# Fitting a minibinder to an ArsR-type helix-turn-helix protein

The surface our binder covers is a largely hydrophobic patch built from several helices, rich in phenylalanine and leucine, with charged side chains around its edge. It belongs to an HTH arsR-type domain-containing protein from unclassified Candidatus Omnitrophota.

The target sequence, possibly a single domain of that protein: MEESCINFFRALSDITRQEILELLAEHERCVNELCREFENMTQPTISHHLQILKRCDLVRTHRKGKMIYYSINKKVLRNGFEGFIARFDIEILE

The starting 90-residue minibinder: EEEEEEEEIDIEELDKELDKLSDEELIDLFLEEIEELQKKGKKKGGKSIIKKIIKIALKLLKRFKGNLKKIIRIIANVSKALSSFGILAQ

This is the structural model for those sequences.
């Protein structure tokens, strides 16, 4: 549990992953749509970042026909921070 | 010398003062405290600053609870602060 909480903030500490999440906040997107928003990034690179976000449950996948779309997991984004703050208070204050 | 950095933070008083600030003033304070933490790093006073940053972040999350982009940015800034203090390196 503590390790997954730390991984949550690590996943959000990368500027590319922050930008991906901001784009997904507008609407769900597939990898190709995300790649168009980033100059000089390849699909494997974008997919790698999405995999990191998916492991932390920050994004979810949804099939639409032959394409896979990514969307923000709003509950994890909000609840992960609140859970970390509670743990952070205990560890830092003691 | 480390005892001198220990400003007592009255959490109830801080909470009330933060509630008086406009959205812009609160964001400005948030960013100022993060910048201050980055200058101090792990030096004296850093723990007090990070407690303040977290309290401000919780207030901002309440104010912008329907705005995912702002929520992402607030949390990203907290991650930046935690990294500066060395917590994410565990």
């Amino acid at each position: 549990m503590e390790e997954s909480c730390i991984n949550f903030f690590r996943a959000l500490s990368d500027i590319t992953r922050q930008e991906i999440l901001e784009l997904l906040a507008e609407h769900e997107r597939c990898v190709n749509e995300l790649c168009r928003e980033f100059e000089n990034m390849t699909q494997p690179t974008i997919s790698h970042h999405l995999q990191i976000l998916k492991r932390c449950d920050l994004v979810r996948t949804h099939r639409k026909g032959k394409m896979i779309y990514y969307s923000i997991n709003k509950k994890v984004l909000r609840n992960g921070f609140e859970g970390f703050i509670a743990r952070f208070d205990i560890e830092i204050l003691e | 010398e480390e005892e001198e950095e220990e400003e007592e933070i009255d959490i109830e008083e801080l909470d009330k003062e933060l509630d008086k600030l406009s959205d812009e003033e609160l964001i400005d304070l948030f960013l100022e405290e993060i910048e201050e933490l980055q200058k101090k790093g792990k030096k004296k006073g850093g723990k007090s600053i990070i407690k303040k940053i977290i309290k401000i972040a919780l207030k901002l999350l309440k104010r912008f609870k329907g705005n995912l982009k702002k929520i992402i940015r607030i949390i990203a800034n907290v991650s930046k602060a935690l990294s500066s203090f060395g917590i994410l390196a565990q």

The binder meets the target through its third and fourth helices and the tail that follows. Each step edits the current lead, the best design so far, and is compared with it. All structures and outcomes here are computed, not measured.

## Step 1: Ala89Leu

Here Ala89Leu keeps predicted binding steady, so the starting design remains the lead. In the binder's tail, alanine only grazes target Arg10, and leucine does the same. The extra bulk finds nothing new to rest against.

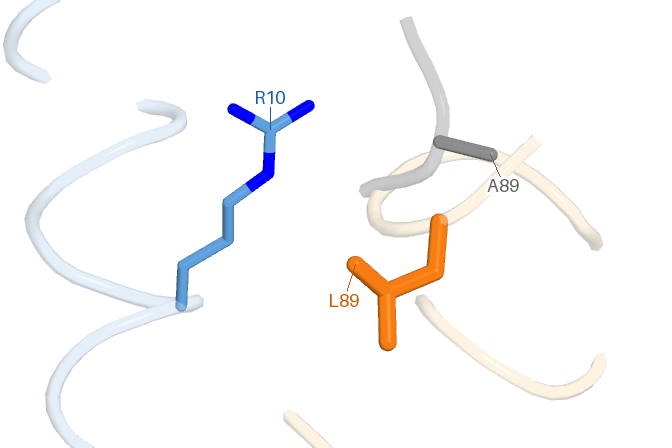
Ala89Leu beside target Arg10, with the old side chain gray, the new one orange and target residues blue. Here and below, any dashes link polar atoms that lie close in one sampled model; the text goes by what most predictions agree on, which may be fewer bonds.

## Step 2: Leu82Met

On this prediction, Leu82Met would make binding no different, and it is not kept. On helix 4, leucine touches target Phe9 and Phe88, while the more flexible methionine keeps only Phe9. Binder Ile71 picks up target Arg78, which may offset the loss.

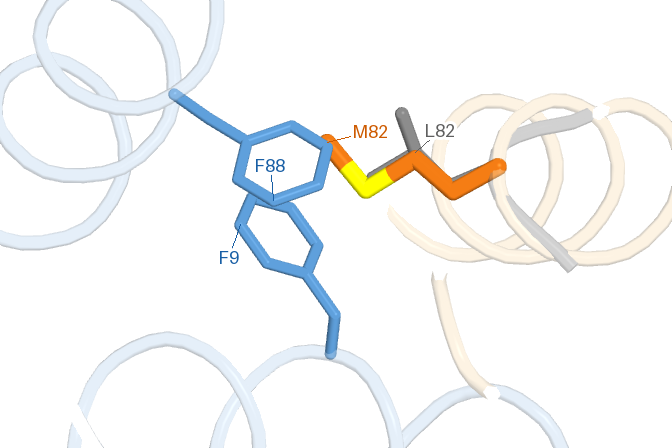
Leu82Met with target Phe9 and Phe88.

## Step 3: Ile72Val

Following Ile72Val, the modelled complex shows impaired binding. This helix 4 isoleucine lies against target Leu21, Glu22 and Leu77. Valine, one carbon smaller, reaches only Leu21, and binder Leu58 also loses target Ile85. The site seems to need isoleucine's reach, so the lead keeps it.

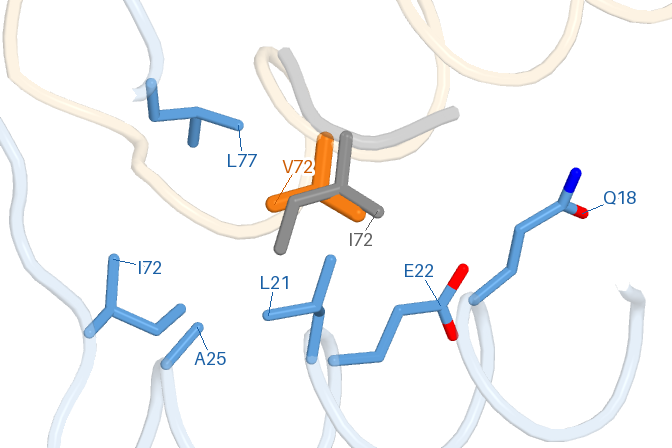
Ile72Val among target Gln18, Leu21, Glu22, Ala25, Ile72 and Leu77.

## Step 4: Ile54Asp + Lys69Asn

The way I see it, Ile54Asp + Lys69Asn is a large loss for predicted binding, and the pair is dropped. Ile54, on helix 3, rests on target Ile85 and Phe88, while Lys69, on helix 4, forms a salt bridge with target Glu26.

The variant has no reliable bound position, so its contacts are unknown. Putting a charge against hydrophobic residues and removing an ion pair could each hurt, but their effects cannot be separated.

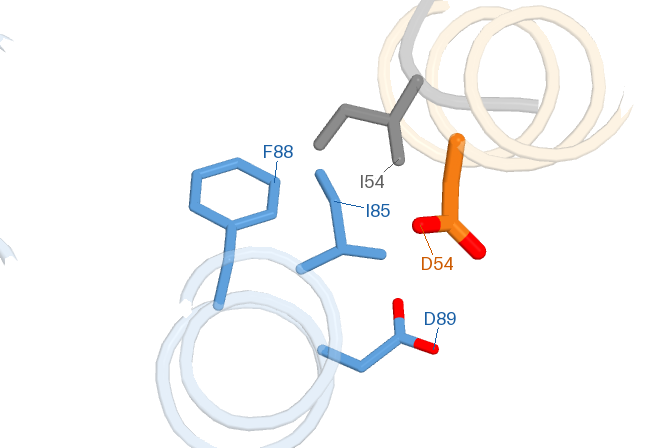
Ile54Asp laid onto the earlier design's pose, near target Ile85, Phe88 and Asp89.

## Step 5: Ile71Val

Here Ile71Val leaves computed binding about where it is, and the lead stands. Both side chains reach from helix 4 to target Leu77. Unlike the same trim at binder position 72, this one preserves the contact, which probably explains the tolerance.

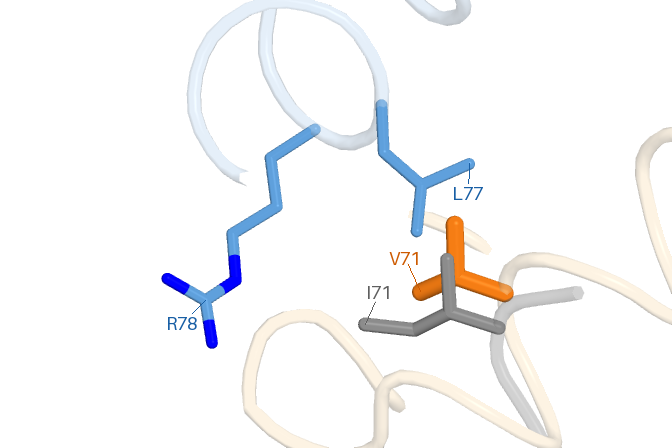
Ile71Val with target Leu77 and Arg78.

## Step 6: Leu88Ala

On this prediction, Leu88Ala would make binding weaker, so leucine stays. It lies on target Phe9, and its backbone hydrogen-bonds to target Arg10. Alanine holds no lasting contact, and neighboring contacts shuffle. Even the backbone bond goes, suggesting that the leucine side chain pins the tail in place.

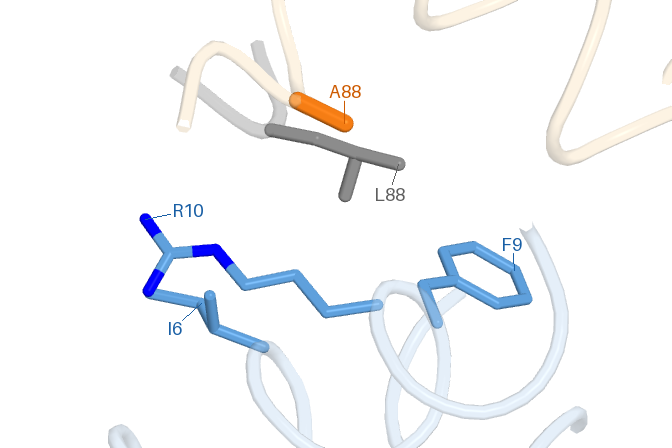
Leu88Ala near target Ile6, Phe9 and Arg10.

## Step 7: Leu58His

Following Leu58His, the complex shows improved predicted binding, and this design becomes the current lead. On helix 3, histidine keeps leucine's contacts with target Phe81 and Ile85 and adds a hydrogen bond to target Glu82. A polar ring plausibly suits this border between hydrophobic and acidic surface. The gain comes despite some lost packing elsewhere, including binder Ile75 against target Phe81.

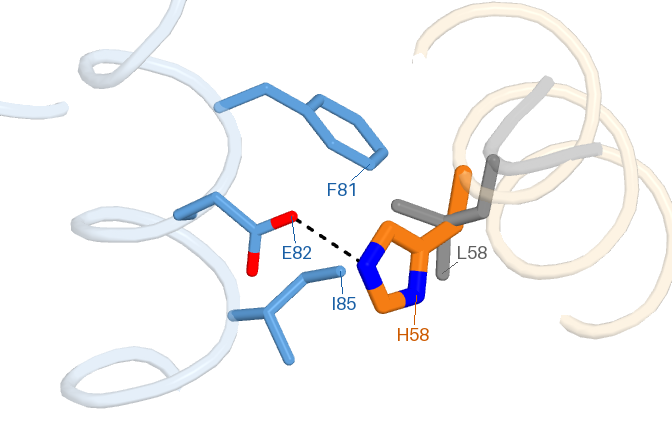
Leu58His with target Phe81, Glu82 and Ile85.

## Step 8: Ser79Gln

As I read the prediction, Ser79Gln is a large loss for binding, and it is discarded. This small helix 4 serine nestles against target Phe9 and Ser13 and hydrogen-bonds to the Phe9 backbone. With glutamine, the binder cannot be placed with confidence. The longer side chain is probably too big for such a close approach.

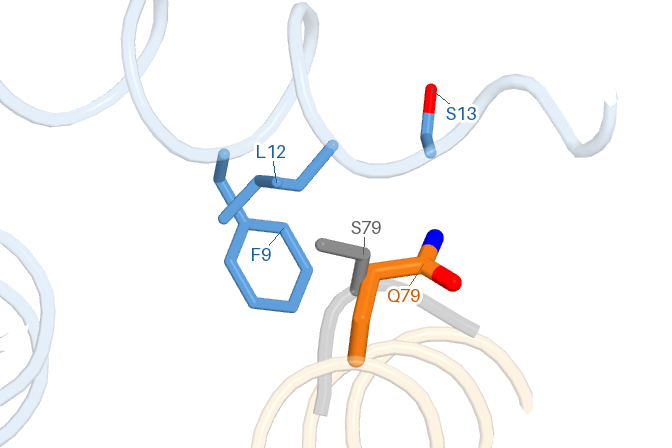
Ser79Gln near target Phe9, Leu12 and Ser13.

## Step 9: Leu82Ile + Ala89Asn

Here Leu82Ile + Ala89Asn sharply lowers predicted binding, so neither is kept. Isoleucine retains leucine's current partners, target Phe9 and Phe84, and adds Phe88. Asparagine loses the backbone hydrogen bond that Ala89 makes to target Arg10 in this lead. Elsewhere, binder His58 lets go of target Phe81 as Ile75 regains it, and binder Val78 loses target Phe9. These mixed changes explain neither the size of the drop nor which edit causes it.

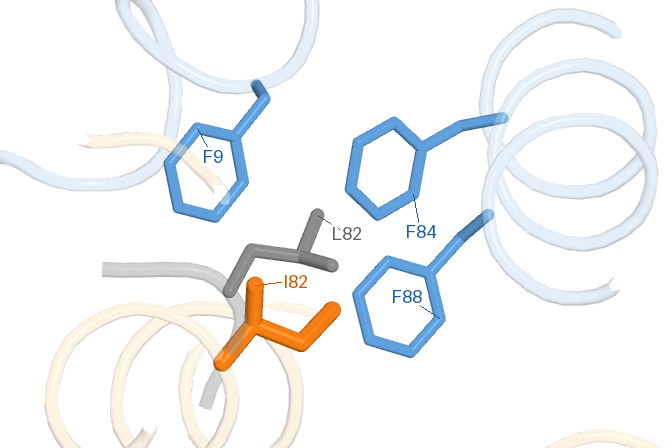
Leu82Ile with target Phe9, Phe84 and Phe88.

## Step 10: Arg73Gly

On this prediction, Arg73Gly would weaken binding, and the lead is unchanged. Arginine extends from helix 4 to lie along target Glu22 and form a salt bridge with it. Glycine makes no stable contact. Losing the charge pair is a likely cause, and glycine may also loosen the helix.

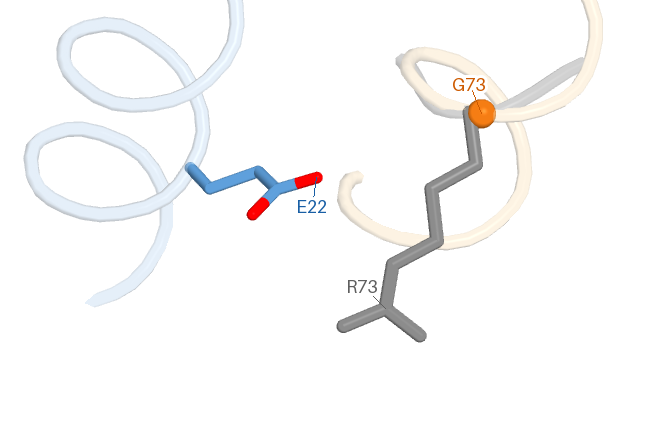
Arg73Gly opposite target Glu22.

## Step 11: Leu61Phe

Following Leu61Phe, the modelled complex shows improved binding, and the edit joins Leu58His in the current lead. Leucine on helix 3 touches only target Phe81, whereas phenylalanine spreads across Arg78, Phe81 and Glu82. Binder Ile75 also regains target Phe81.

Binder Ala57 and His58 lose that same ring, and His58 gives up its hydrogen bond to target Glu82. The broader aromatic packing appears to outweigh these losses.

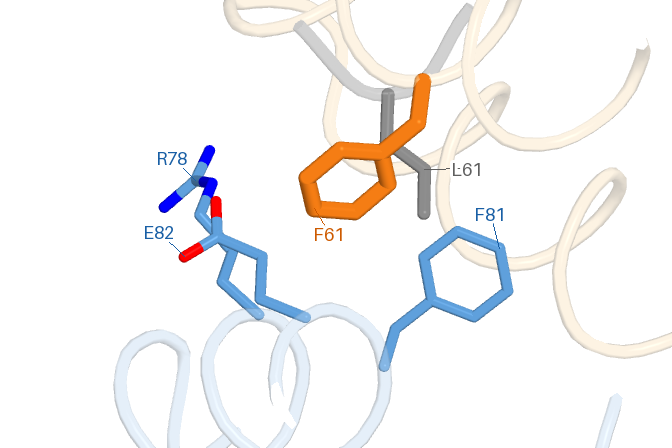
Leu61Phe with target Arg78, Phe81 and Glu82.

## Step 12: Arg73Ile + Gln90Ala

The way I see it, Arg73Ile + Gln90Ala is a loss for predicted binding, and both are set aside. Isoleucine gives up the salt bridge and merely brushes target Gln18 and Glu22. At the tail's tip, glutamine and alanine alike hardly reach target Arg10. Given step 10, the missing arginine is the likelier cause, though this pair does not isolate it.

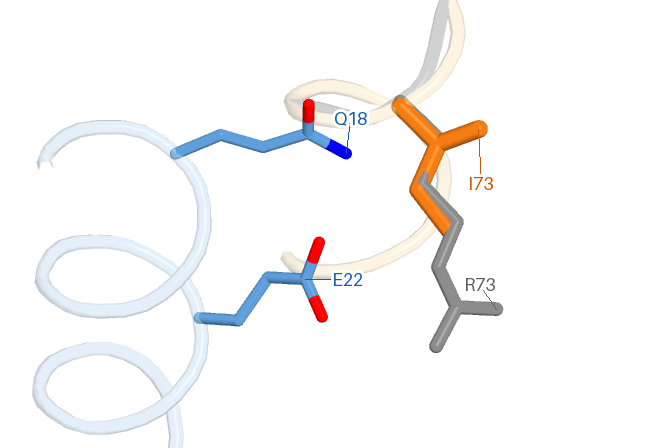
Arg73Ile near target Gln18 and Glu22.

## Step 13: Phe85Tyr

Here Phe85Tyr keeps computed binding steady and is not adopted. Neither ring makes a lasting contact from helix 4, so the added hydroxyl has no evident partner on the target. Binder Lys51 simply trades target Leu93 for Phe88.

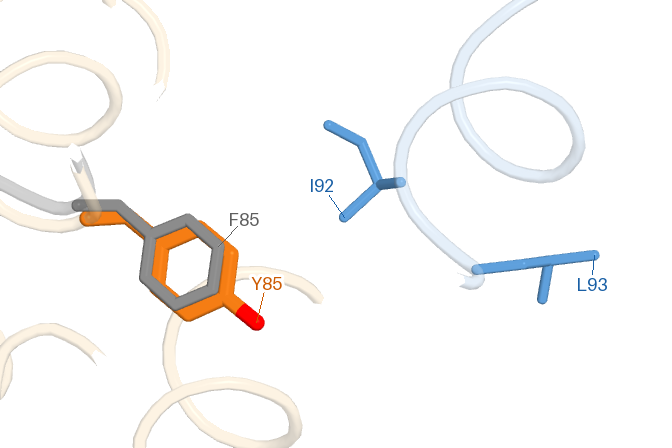
Phe85Tyr with target Ile92 and Leu93.

## Step 14: Ile54Ala + Leu68Val

On this prediction, Ile54Ala + Leu68Val would make binding weaker, so the lead holds. Ile54 by now rests on target Phe84 and Phe88, but alanine only skims target Ile85. On helix 4, valine keeps Leu68's contacts with target Ala25 and Lys74 but misses target Ile72. Both edits remove hydrophobic bulk, and either could be responsible.

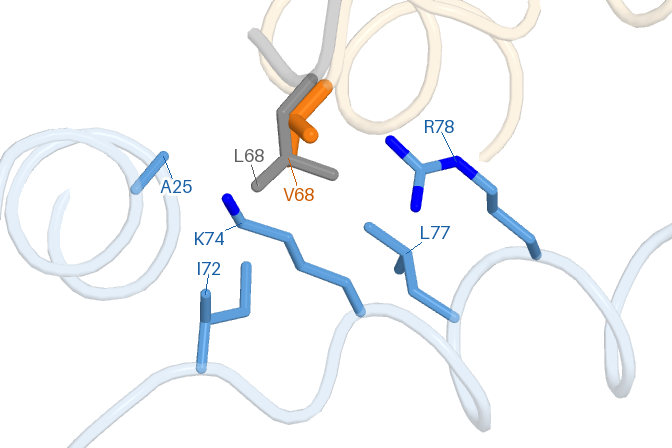
Leu68Val among target Ala25, Ile72, Lys74, Leu77 and Arg78.

## Step 15: Ile50Leu + Ile87Leu

Following Ile50Leu + Ile87Leu, the complex shows improved predicted binding, and both enter the current lead. On helix 3, Ile50 only grazes target Phe88 and Leu93, while leucine settles against Phe88. In the tail, position 87 shifts its faint contacts from target Ile6 and Ile92 to Met1 and Ile6, and binder Ala89 loses its backbone bond to target Arg10. Firmer packing at position 50 is a plausible explanation, but neither edit is tested alone.

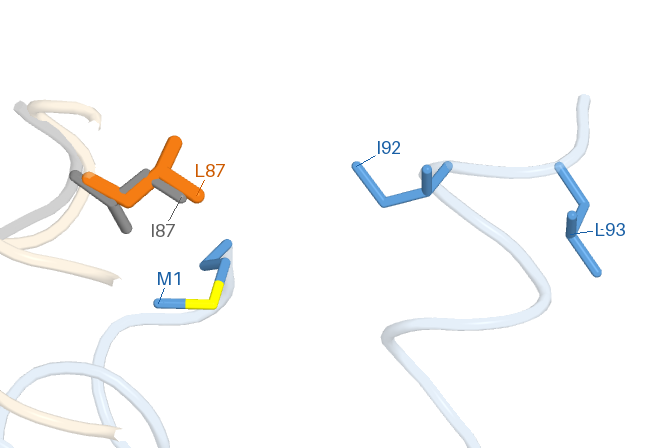
Ile87Leu with target Met1, Ile92 and Leu93.

## Step 16: Ile75Thr

To my eye, Ile75Thr is a loss for modelled binding, and isoleucine stays. From the middle of helix 4, it reaches target Phe8, Phe9, Leu12, Leu77 and Phe81. Threonine loses Leu77 and Phe81 and brings a hydroxyl into a hydrophobic pocket, probably a poor trade. Binder Ala57 picks up target Phe81, apparently without making up the difference.

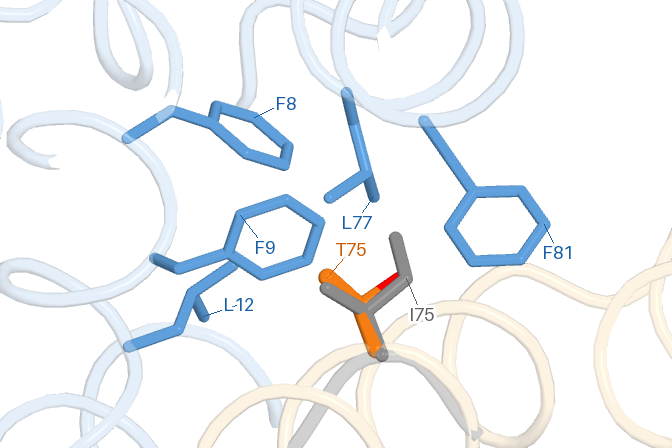
Ile75Thr among target Phe8, Phe9, Leu12, Leu77 and Phe81.

## Step 17: Ile72Thr

Here Ile72Thr greatly lowers predicted binding and is rejected. Threonine keeps target Leu21 and Glu22 but loses the target's own Ile72. Nearby, binder Arg73 no longer lies along target Glu22, and binder Ile75 loses target Phe9 and Leu12. As with valine, a shorter side chain seems to underfill the site, and added polarity may make matters worse.

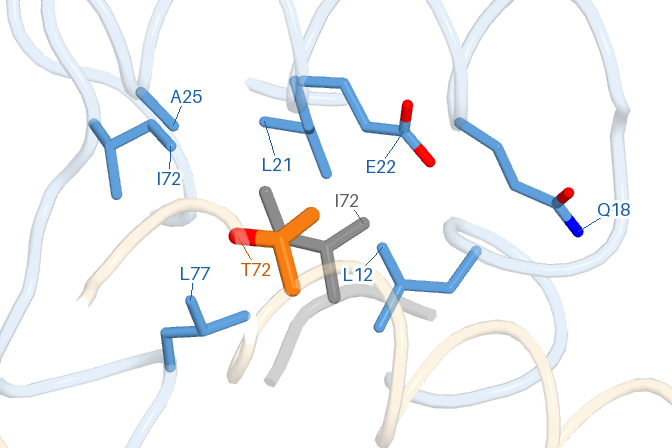
Ile72Thr among target Leu12, Gln18, Leu21, Glu22, Ala25, Ile72 and Leu77.

## What this target wants

The best design is the lead from step 15, carrying Ile50Leu + Leu58His + Leu61Phe + Ile87Leu. It is predicted to bind far better than the start, with a confidently modelled interface.

Its sequence: EEEEEEEEIDIEELDKELDKLSDEELIDLFLEEIEELQKKGKKKGGKSILKKIIKIAHKLFKRFKGNLKKIIRIIANVSKALSSFGLLAQ

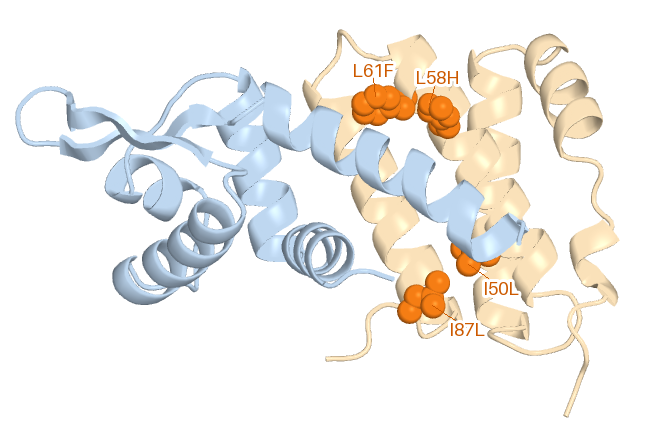
The final complex, with the target pale blue, the binder pale orange and side chains that differ from the start as orange spheres.

The predictions favor full-sized hydrophobic side chains on helix 4, with binder Ile72 against target Leu21 and Ile75 in the pocket lined by target Phe8, Phe9, Leu12, Leu77 and Phe81. Beside them, they favor a small serine at binder position 79, bonded to the target backbone, and Leu88 holding the tail on target Phe9.

On helix 3, they favor rings, with His58 against target Ile85 and Phe61 across target Arg78, Phe81 and Glu82. Binder Leu50 and Ile54 cover target Phe88, though the evidence for each comes from paired edits. At the acidic edge, positive charge appears useful: binder Arg73 pairs with target Glu22, and Lys69, never edited alone, with target Glu26.

Conservative swaps at binder positions 71, 82, 85 and 89 can be neutral, although changing 82 and 89 together can be costly. The predictions argue against shrinking the hydrophobic anchors or making them polar, crowding position 79, and removing the salt bridge at position 73.